Single edits to a minibinder against a Spo0A-like protein

The target was the sporulation initiation factor Spo0A-like protein from Frisingicoccus, possibly a single domain of it.

Target sequence: MMSTLELKIREILLQARISKAYKGYPFLEYAIYLVIENESRLCHIYNEVYVKVAEHFGVAPTAVEKNLRTLRDAFWQNSGYEYFKEQCGVILYNRPFPREIIEILAEQVEKEMRKEQQ

Starting binder sequence: NEQQKEEKARANIKEGKELIENDESDDPDDFEDLLKEALESADAEIRKEAVEILDRFYEKMMEKRRRRRQQQ

Folding the sequences together gives this model.
């Protein structure tokens, strides 16, 4: 049985139209989880997020970063700008870093969980 | 060989530090690609140094982007 947090993360990724077919999907899902558990991990994204995701999935940290880049490009070319603007209230001038996607989506997950607990 | 890989990794770290100091890199993807061999080095000190300059690069980039970010 998945936790409420895990279900919300998947719901947000579905709303953002982020495809499960990308190798980076499970990496992004877990990265969001890690940041929600400890927001200070954003200050050292490679060592506190990418390395930990890599350990969890048994891959190299550079592979985590590369697959998140591929997912980021697909997201931005499809619905990313509109999703951030309309659903998250965030306007980005340039293509986001993967770190920015993780940060913005983690904030959106936390926002929606707070609303449902009220 | 292993010695050649270490020499290249150290050269790439030096180049990365210069790019940060001179503000000559605006593309995080290219910056990480430059550091890839250092990040994958068998030498833990080389890996640690690469991570440190990568973190400095990200902090610099996030500061620039904070000024362009808008909320509705």
């Amino acid at each position: 049985m998945m936790s409420t947090l895990e279900l919300k993360i998947r719901e947000i990724l579905l709303q953002a139209r982020i495809s499960k077919a990308y190798k980076g999907y499970p990496f992004l899902e877990y990265a969001i989880y890690l940041v929600i558990e400890n927001e200070s991990r954003l200050c050292h994204i490679y060592n506190e997020v990418y390395v930990k995701v890599a350990e969890h999935f048994g891959v190299a940290p550079t592979a985590v970063e590369k697959n998140l880049r591929t997912l980021r490009d697909a997201f931005w070319q499809n619905s990313g700008y509109e999703y951030f603007k309309e659903q998250c209230g965030v306007i980005l001038y340039n293509r986001p870093f993967p770190r920015e996607i993780i940060e913005i989506l983690a904030e959106q997950v936390e926002k929606e969980m707070r609303k449902e607990q009220q | 060989n292993e010695q050649q890989k270490e020499e290249k990794a150290r050269a790439n770290i030096k180049e990365g530090k210069e790019l940060i100091e001179n503000d000559e890199s605006d593309d995080p993807d290219d910056f990480e690609d430059l550091l890839k061999e250092a990040l994958e080095s068998a030498d833990a000190e080389i890996r640690k140094e690469a991570v440190e300059i990568l973190d400095r690069f990200y902090e610099k980039m996030m500061e620039k982007r904070r000024r362009r970010r808008q909320q509705q």

All structures and binding outcomes described here were predicted computationally, and none was measured.

1. Swapped into the starting design, R68Q boosted predicted binding. R68, in the binder's third helix, had only grazed target Y93 and N94, and the glutamine grazed N94 alone. These contacts did not explain the gain, although removing a positive charge near an arginine-rich surface may have helped. The variant became the parent for the next step.

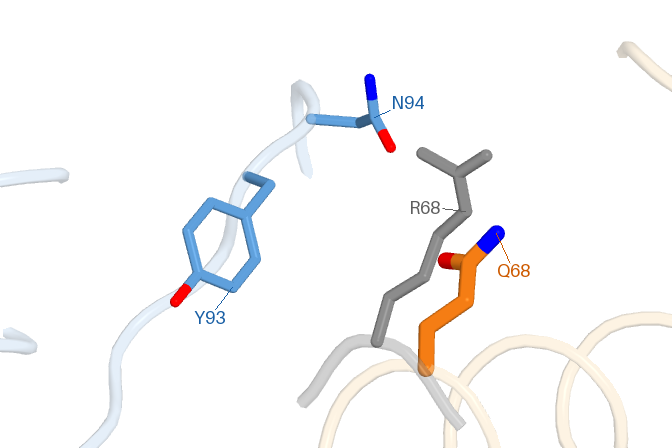
Binder edit R68Q beside target Y93 and N94, with the old side chain gray, the new one orange and target residues blue. Only one of the repeated predictions is pictured each time, with dashes for its possible hydrogen bonds; the text goes by what most predictions agree on, which may be fewer bonds.

2. No effect on affinity was expected from D55N. In the third helix, binder D55 had rested against target H44 and Y46 and hydrogen-bonded to the backbone of I45, Y46 and N47. Asparagine merely brushed these residues, and binder V51 lost its packing against target N47. The hydrogen bonds therefore seemed dispensable. The parent was retained.

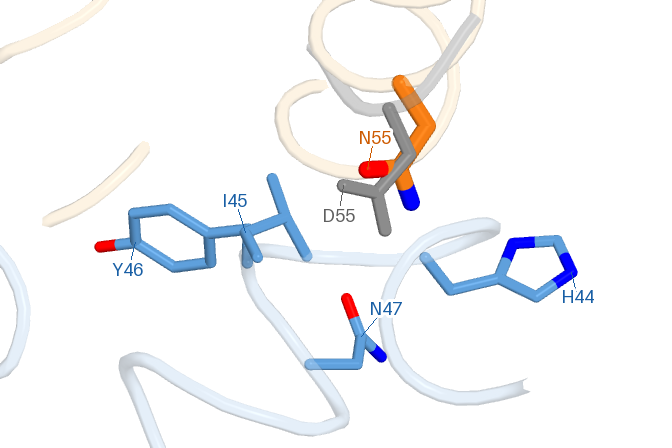
Binder edit D55N with target H44, I45, Y46 and N47.

3. The binder was modified through R65N, and its predicted affinity fell. From the third helix, arginine had lain against target F97 and E100, forming a salt bridge with E100 and a hydrogen bond to the R95 backbone. The shorter, neutral asparagine offered only a hydrogen bond to E100, suggesting that reach and charge both mattered. The edit was discarded.

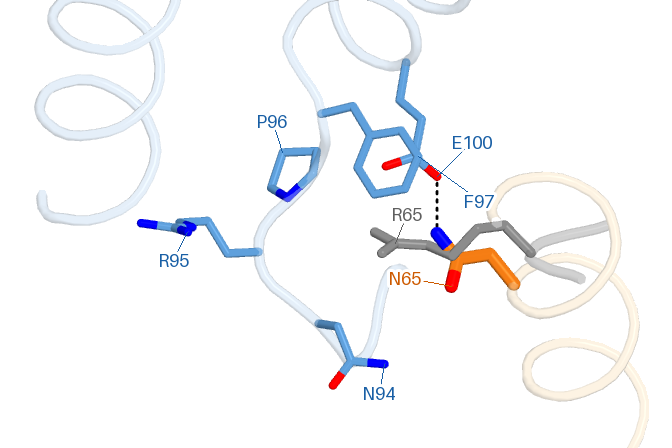
Binder edit R65N with target N94, R95, P96, F97 and E100.

4. Modelled binding under D29N was severely impaired. D29, in the binder's second helix, had formed salt bridges with target R69, R72 and R95, despite lying near the like-charged E65. With asparagine, the binder could not be placed reliably. Because the amide is similar in size, the lost negative charge was the likely cause. The parent stood.

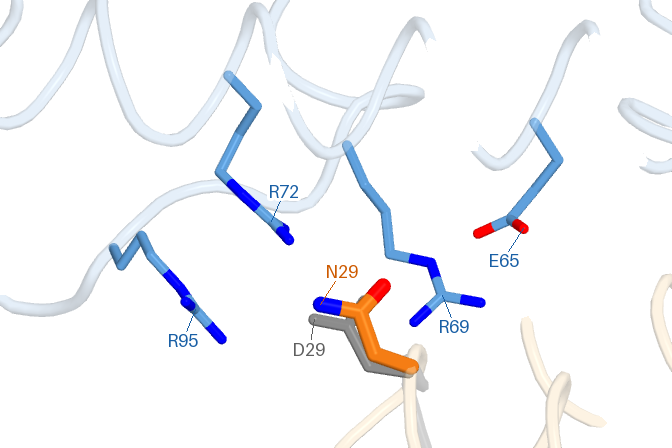
Binder edit D29N, laid onto the parent's pose, with target E65, R69, R72 and R95.

5. Introduced into the parent, D29A sharply weakened predicted binding. Alanine favors helices but has nothing with which to pair with the target's arginine cluster, and again no dependable arrangement of the complex emerged. Aspartate was kept.

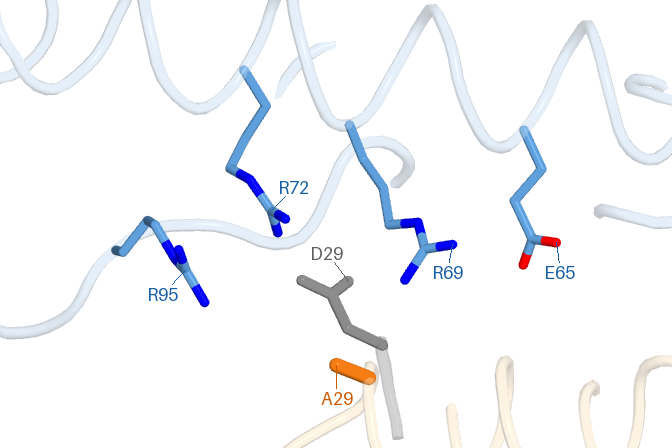
Binder edit D29A with target E65, R69, R72 and R95.

6. The computed effect of E59N on affinity was negligible. Binder E59, in the third helix, had made only glancing contact with target C43 and R99. Asparagine hydrogen-bonded to R99, and the binder's R69 settled against target L92, while binder D55 lost its bonds to the backbone of target I45 and Y46. These changes may have offset one another. The edit was not adopted.

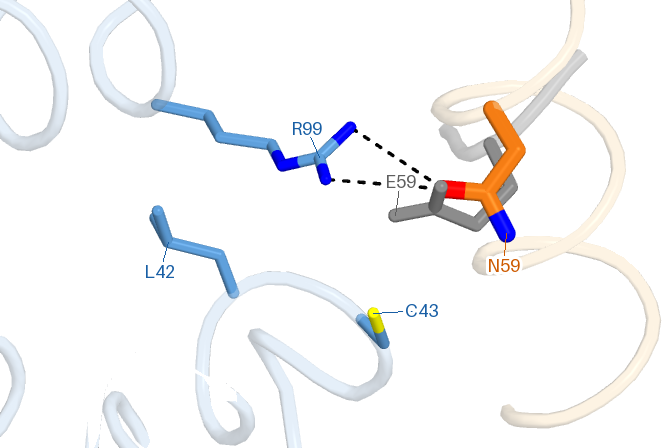
Binder edit E59N with target L42, C43 and R99.

7. With E59Q, predicted affinity held steady. Glutamine kept the length of glutamate without its charge, and skimmed target C43 and H44 instead of C43 and R99. Binder D55 again lost its bonds to target I45 and Y46, at no evident cost. The parent was unchanged.

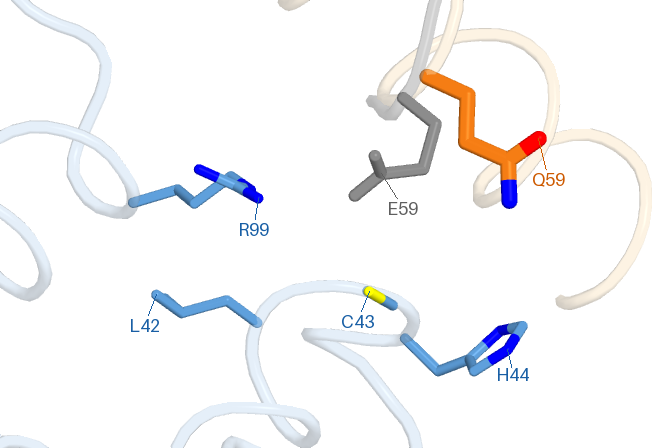
Binder edit E59Q with target L42, C43, H44 and R99.

8. Binding under E59M was predicted to be preserved. Methionine lost the faint contact with target R99 and only brushed C43. With acidic, amide and hydrophobic side chains faring alike, binder position 59 appeared to contribute little in this parent. Glutamate remained.

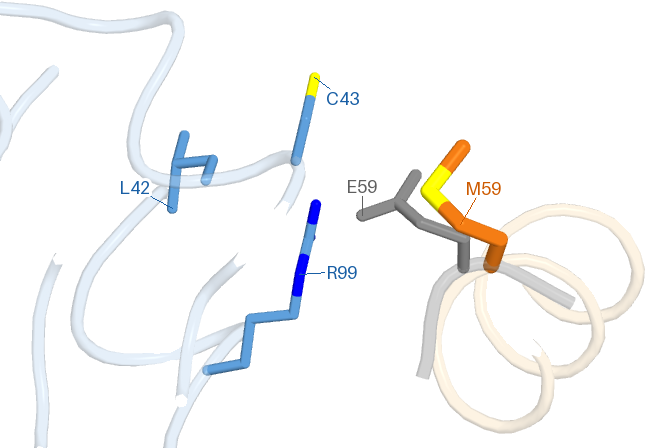
Binder edit E59M with target L42, C43 and R99.

9. Placed in the parent, D55L did not appreciably alter predicted binding. Leucine could not reproduce the aspartate's hydrogen bonds to the backbone of target I45, Y46 and N47, and it lay against target L14 and Q15 in a different binding pose. The similar outcome was thus no evidence that leucine suited the original site. The edit was set aside.

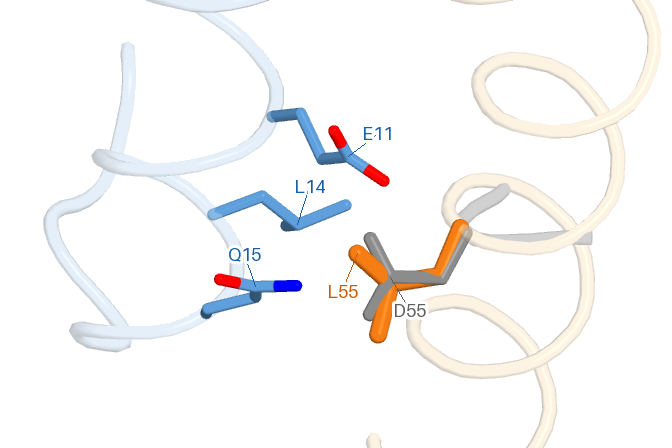
Binder edit D55L, the parent laid onto the new pose, with target E11, L14 and Q15.

10. The predicted effect of D29W on affinity was strongly detrimental. The aspartate's salt bridges gave way to a bulky neutral ring, and no trustworthy pose was found. Since small, medium and large neutral replacements had all fared similarly, the missing charge explained the losses better than size did. The edit was rejected.

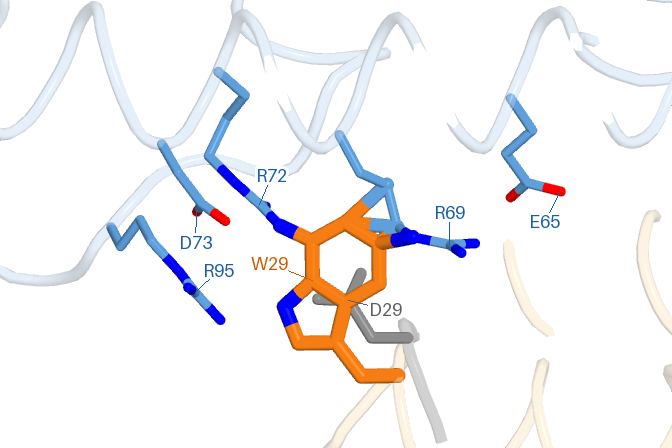
Binder edit D29W with target E65, R69, R72, D73 and R95.

11. When the binder was altered by E32K, its modelled affinity fell steeply. Binder E32, a helical turn from D29, had lain against the like-charged target E65 while forming a salt bridge with target R69. Lysine might have paired with E65, but the complex could no longer be modelled with confidence. Repulsion from the nearby arginines probably dominated, and glutamate was kept.

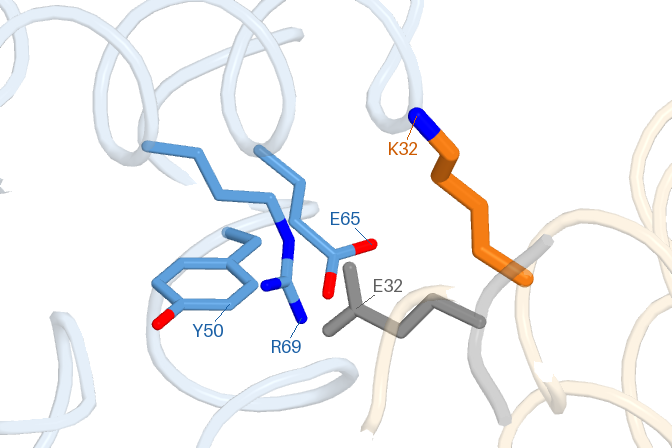
Binder edit E32K with target Y50, E65 and R69.

12. Predicted binding was essentially maintained under Q72F. The binder's terminal glutamine had rested on target Y93, whereas phenylalanine lay against G89 and I91, with a backbone-to-backbone hydrogen bond to G89. The binder's R69 also gained packing against target V90 and L92 and a salt bridge to E103. These additions brought no clear advantage, perhaps because a chain end is mobile. The parent was retained.

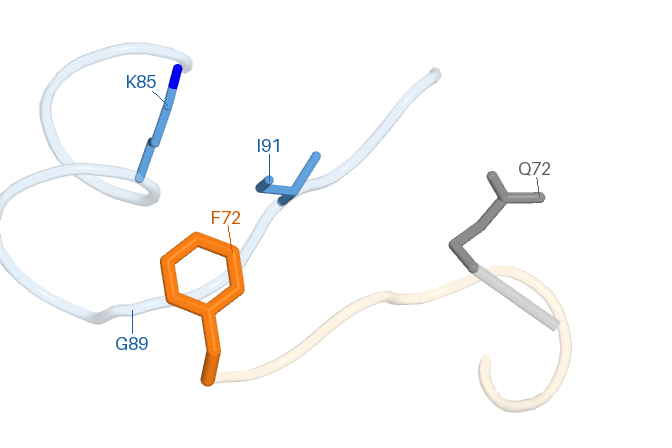
Binder edit Q72F, the parent laid onto the new pose, with target K85, G89 and I91.

13. Substituted into the parent, E40W greatly impaired computed binding. In the binder's second helix, E40 had both touched and hydrogen-bonded to target T62. Tryptophan lay against P61 and T62 without that bond, and binder D55 lost its bonds to the backbone of target I45 and Y46. The ring may have been too bulky for a site suited to a polar partner. The edit was dropped.

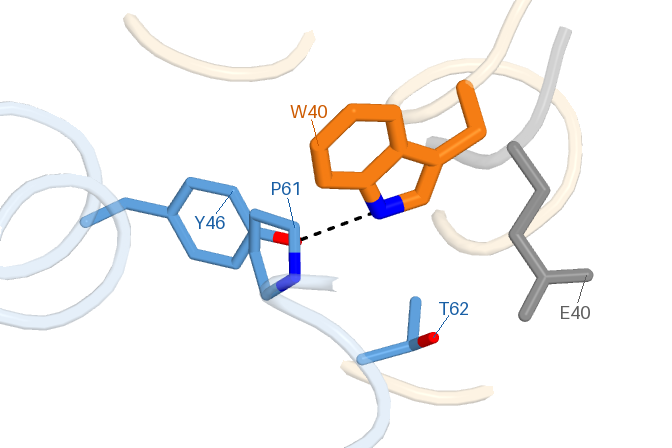
Binder edit E40W with target Y46, P61 and T62.

14. The expected effect of V51I on affinity was highly beneficial. In the binder's third helix, valine and isoleucine both packed against target Y46 and N47, so the extra methylene group presumably filled the space beside the tyrosine ring more snugly. The gain came despite the loss of the salt bridge between binder E32 and target R69. This variant became the parent.

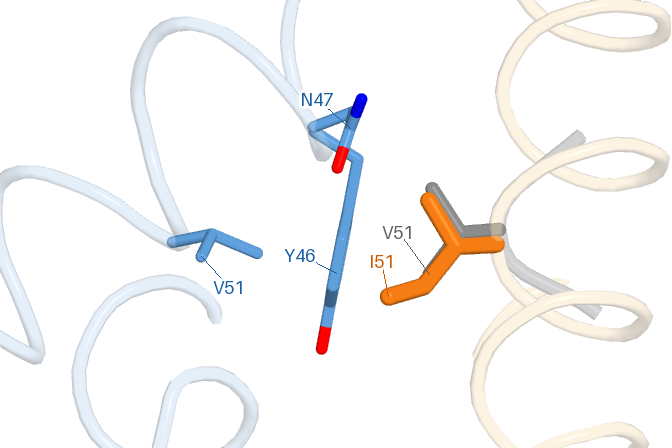
Binder edit V51I with target Y46, N47 and V51.

15. The parent was modified through Y58L, and its predicted affinity rose. The binder's tyrosine, in the third helix, had pressed against target I45 and Y46, while leucine made only slight contact with I45. Elsewhere, binder E32 regained its salt bridge with target R69, and binder E59 formed one with target R99. The smaller side chain may have let the helices seat more favorably. The edit was carried forward.

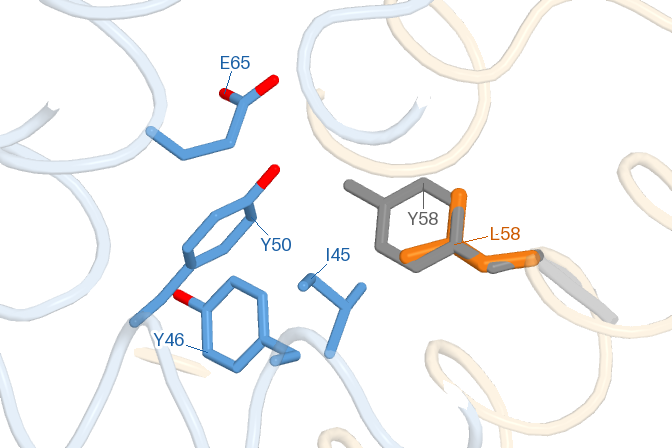
Binder edit Y58L with target I45, Y46, Y50 and E65.

16. Modelled binding under E32D was impaired. Like glutamate, the binder's aspartate lay against the like-charged target E65, but it formed no salt bridge with target R69, probably for lack of reach. The bridge from binder E59 to target R99 also disappeared. Step 14 had succeeded without either bridge, so their loss may be only part of the explanation. The parent was kept.

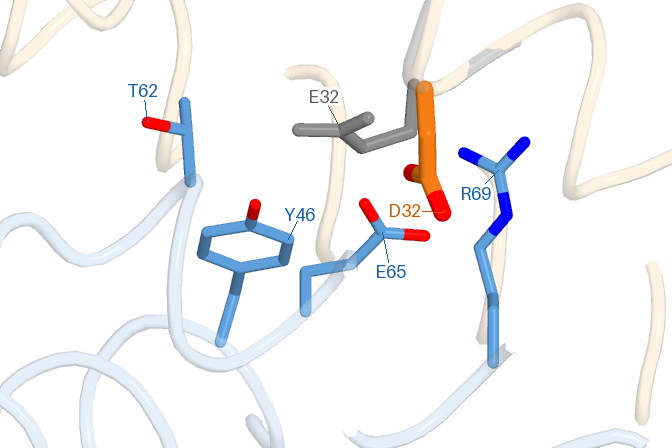
Binder edit E32D with target Y46, T62, E65 and R69.

The best design overall was that of step 15, carrying R68Q, V51I and Y58L. It was predicted to bind far better than the starting design, with a confidently modelled interface.

Final binder sequence: NEQQKEEKARANIKEGKELIENDESDDPDDFEDLLKEALESADAEIRKEAIEILDRFLEKMMEKRRRQRQQQ

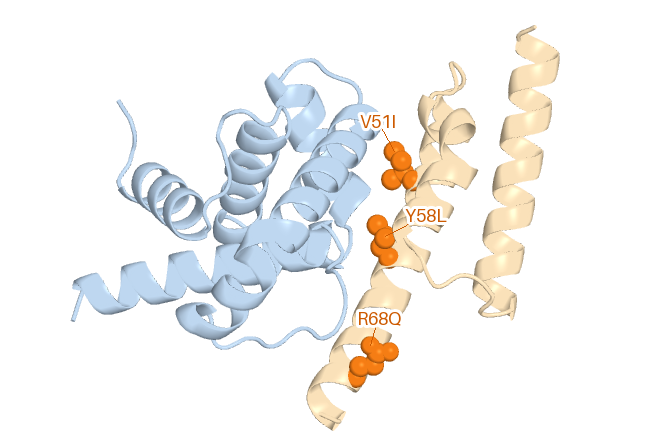
The whole final complex, with the target pale blue, the binder pale orange and the side chains that differ from the start as orange spheres.

For this target, the predictions favored an acidic second helix facing the arginines R69, R72 and R95. Binder position 29 needed its aspartate, and position 32 did best with glutamate, with the unedited D33 also pairing with target R69. Glutamate at binder position 40 supplied a hydrogen bond to target T62. Around target Y46, aliphatic side chains were preferred: isoleucine at binder position 51 and leucine at 58, alongside the untested L39 and L54. At target F97 and E100, the long, positive binder R65 was favored, while binder P28, M61 and M62, also untested, covered F97. Binder position 68 did better with glutamine than arginine, and the edits tried at 55, 59 and 72 offered no advantage.

The predictions argued against neutralizing binder D29, reversing the charge of E32 or shortening it, replacing R65 with a short neutral residue, and placing a bulky aromatic ring at position 40.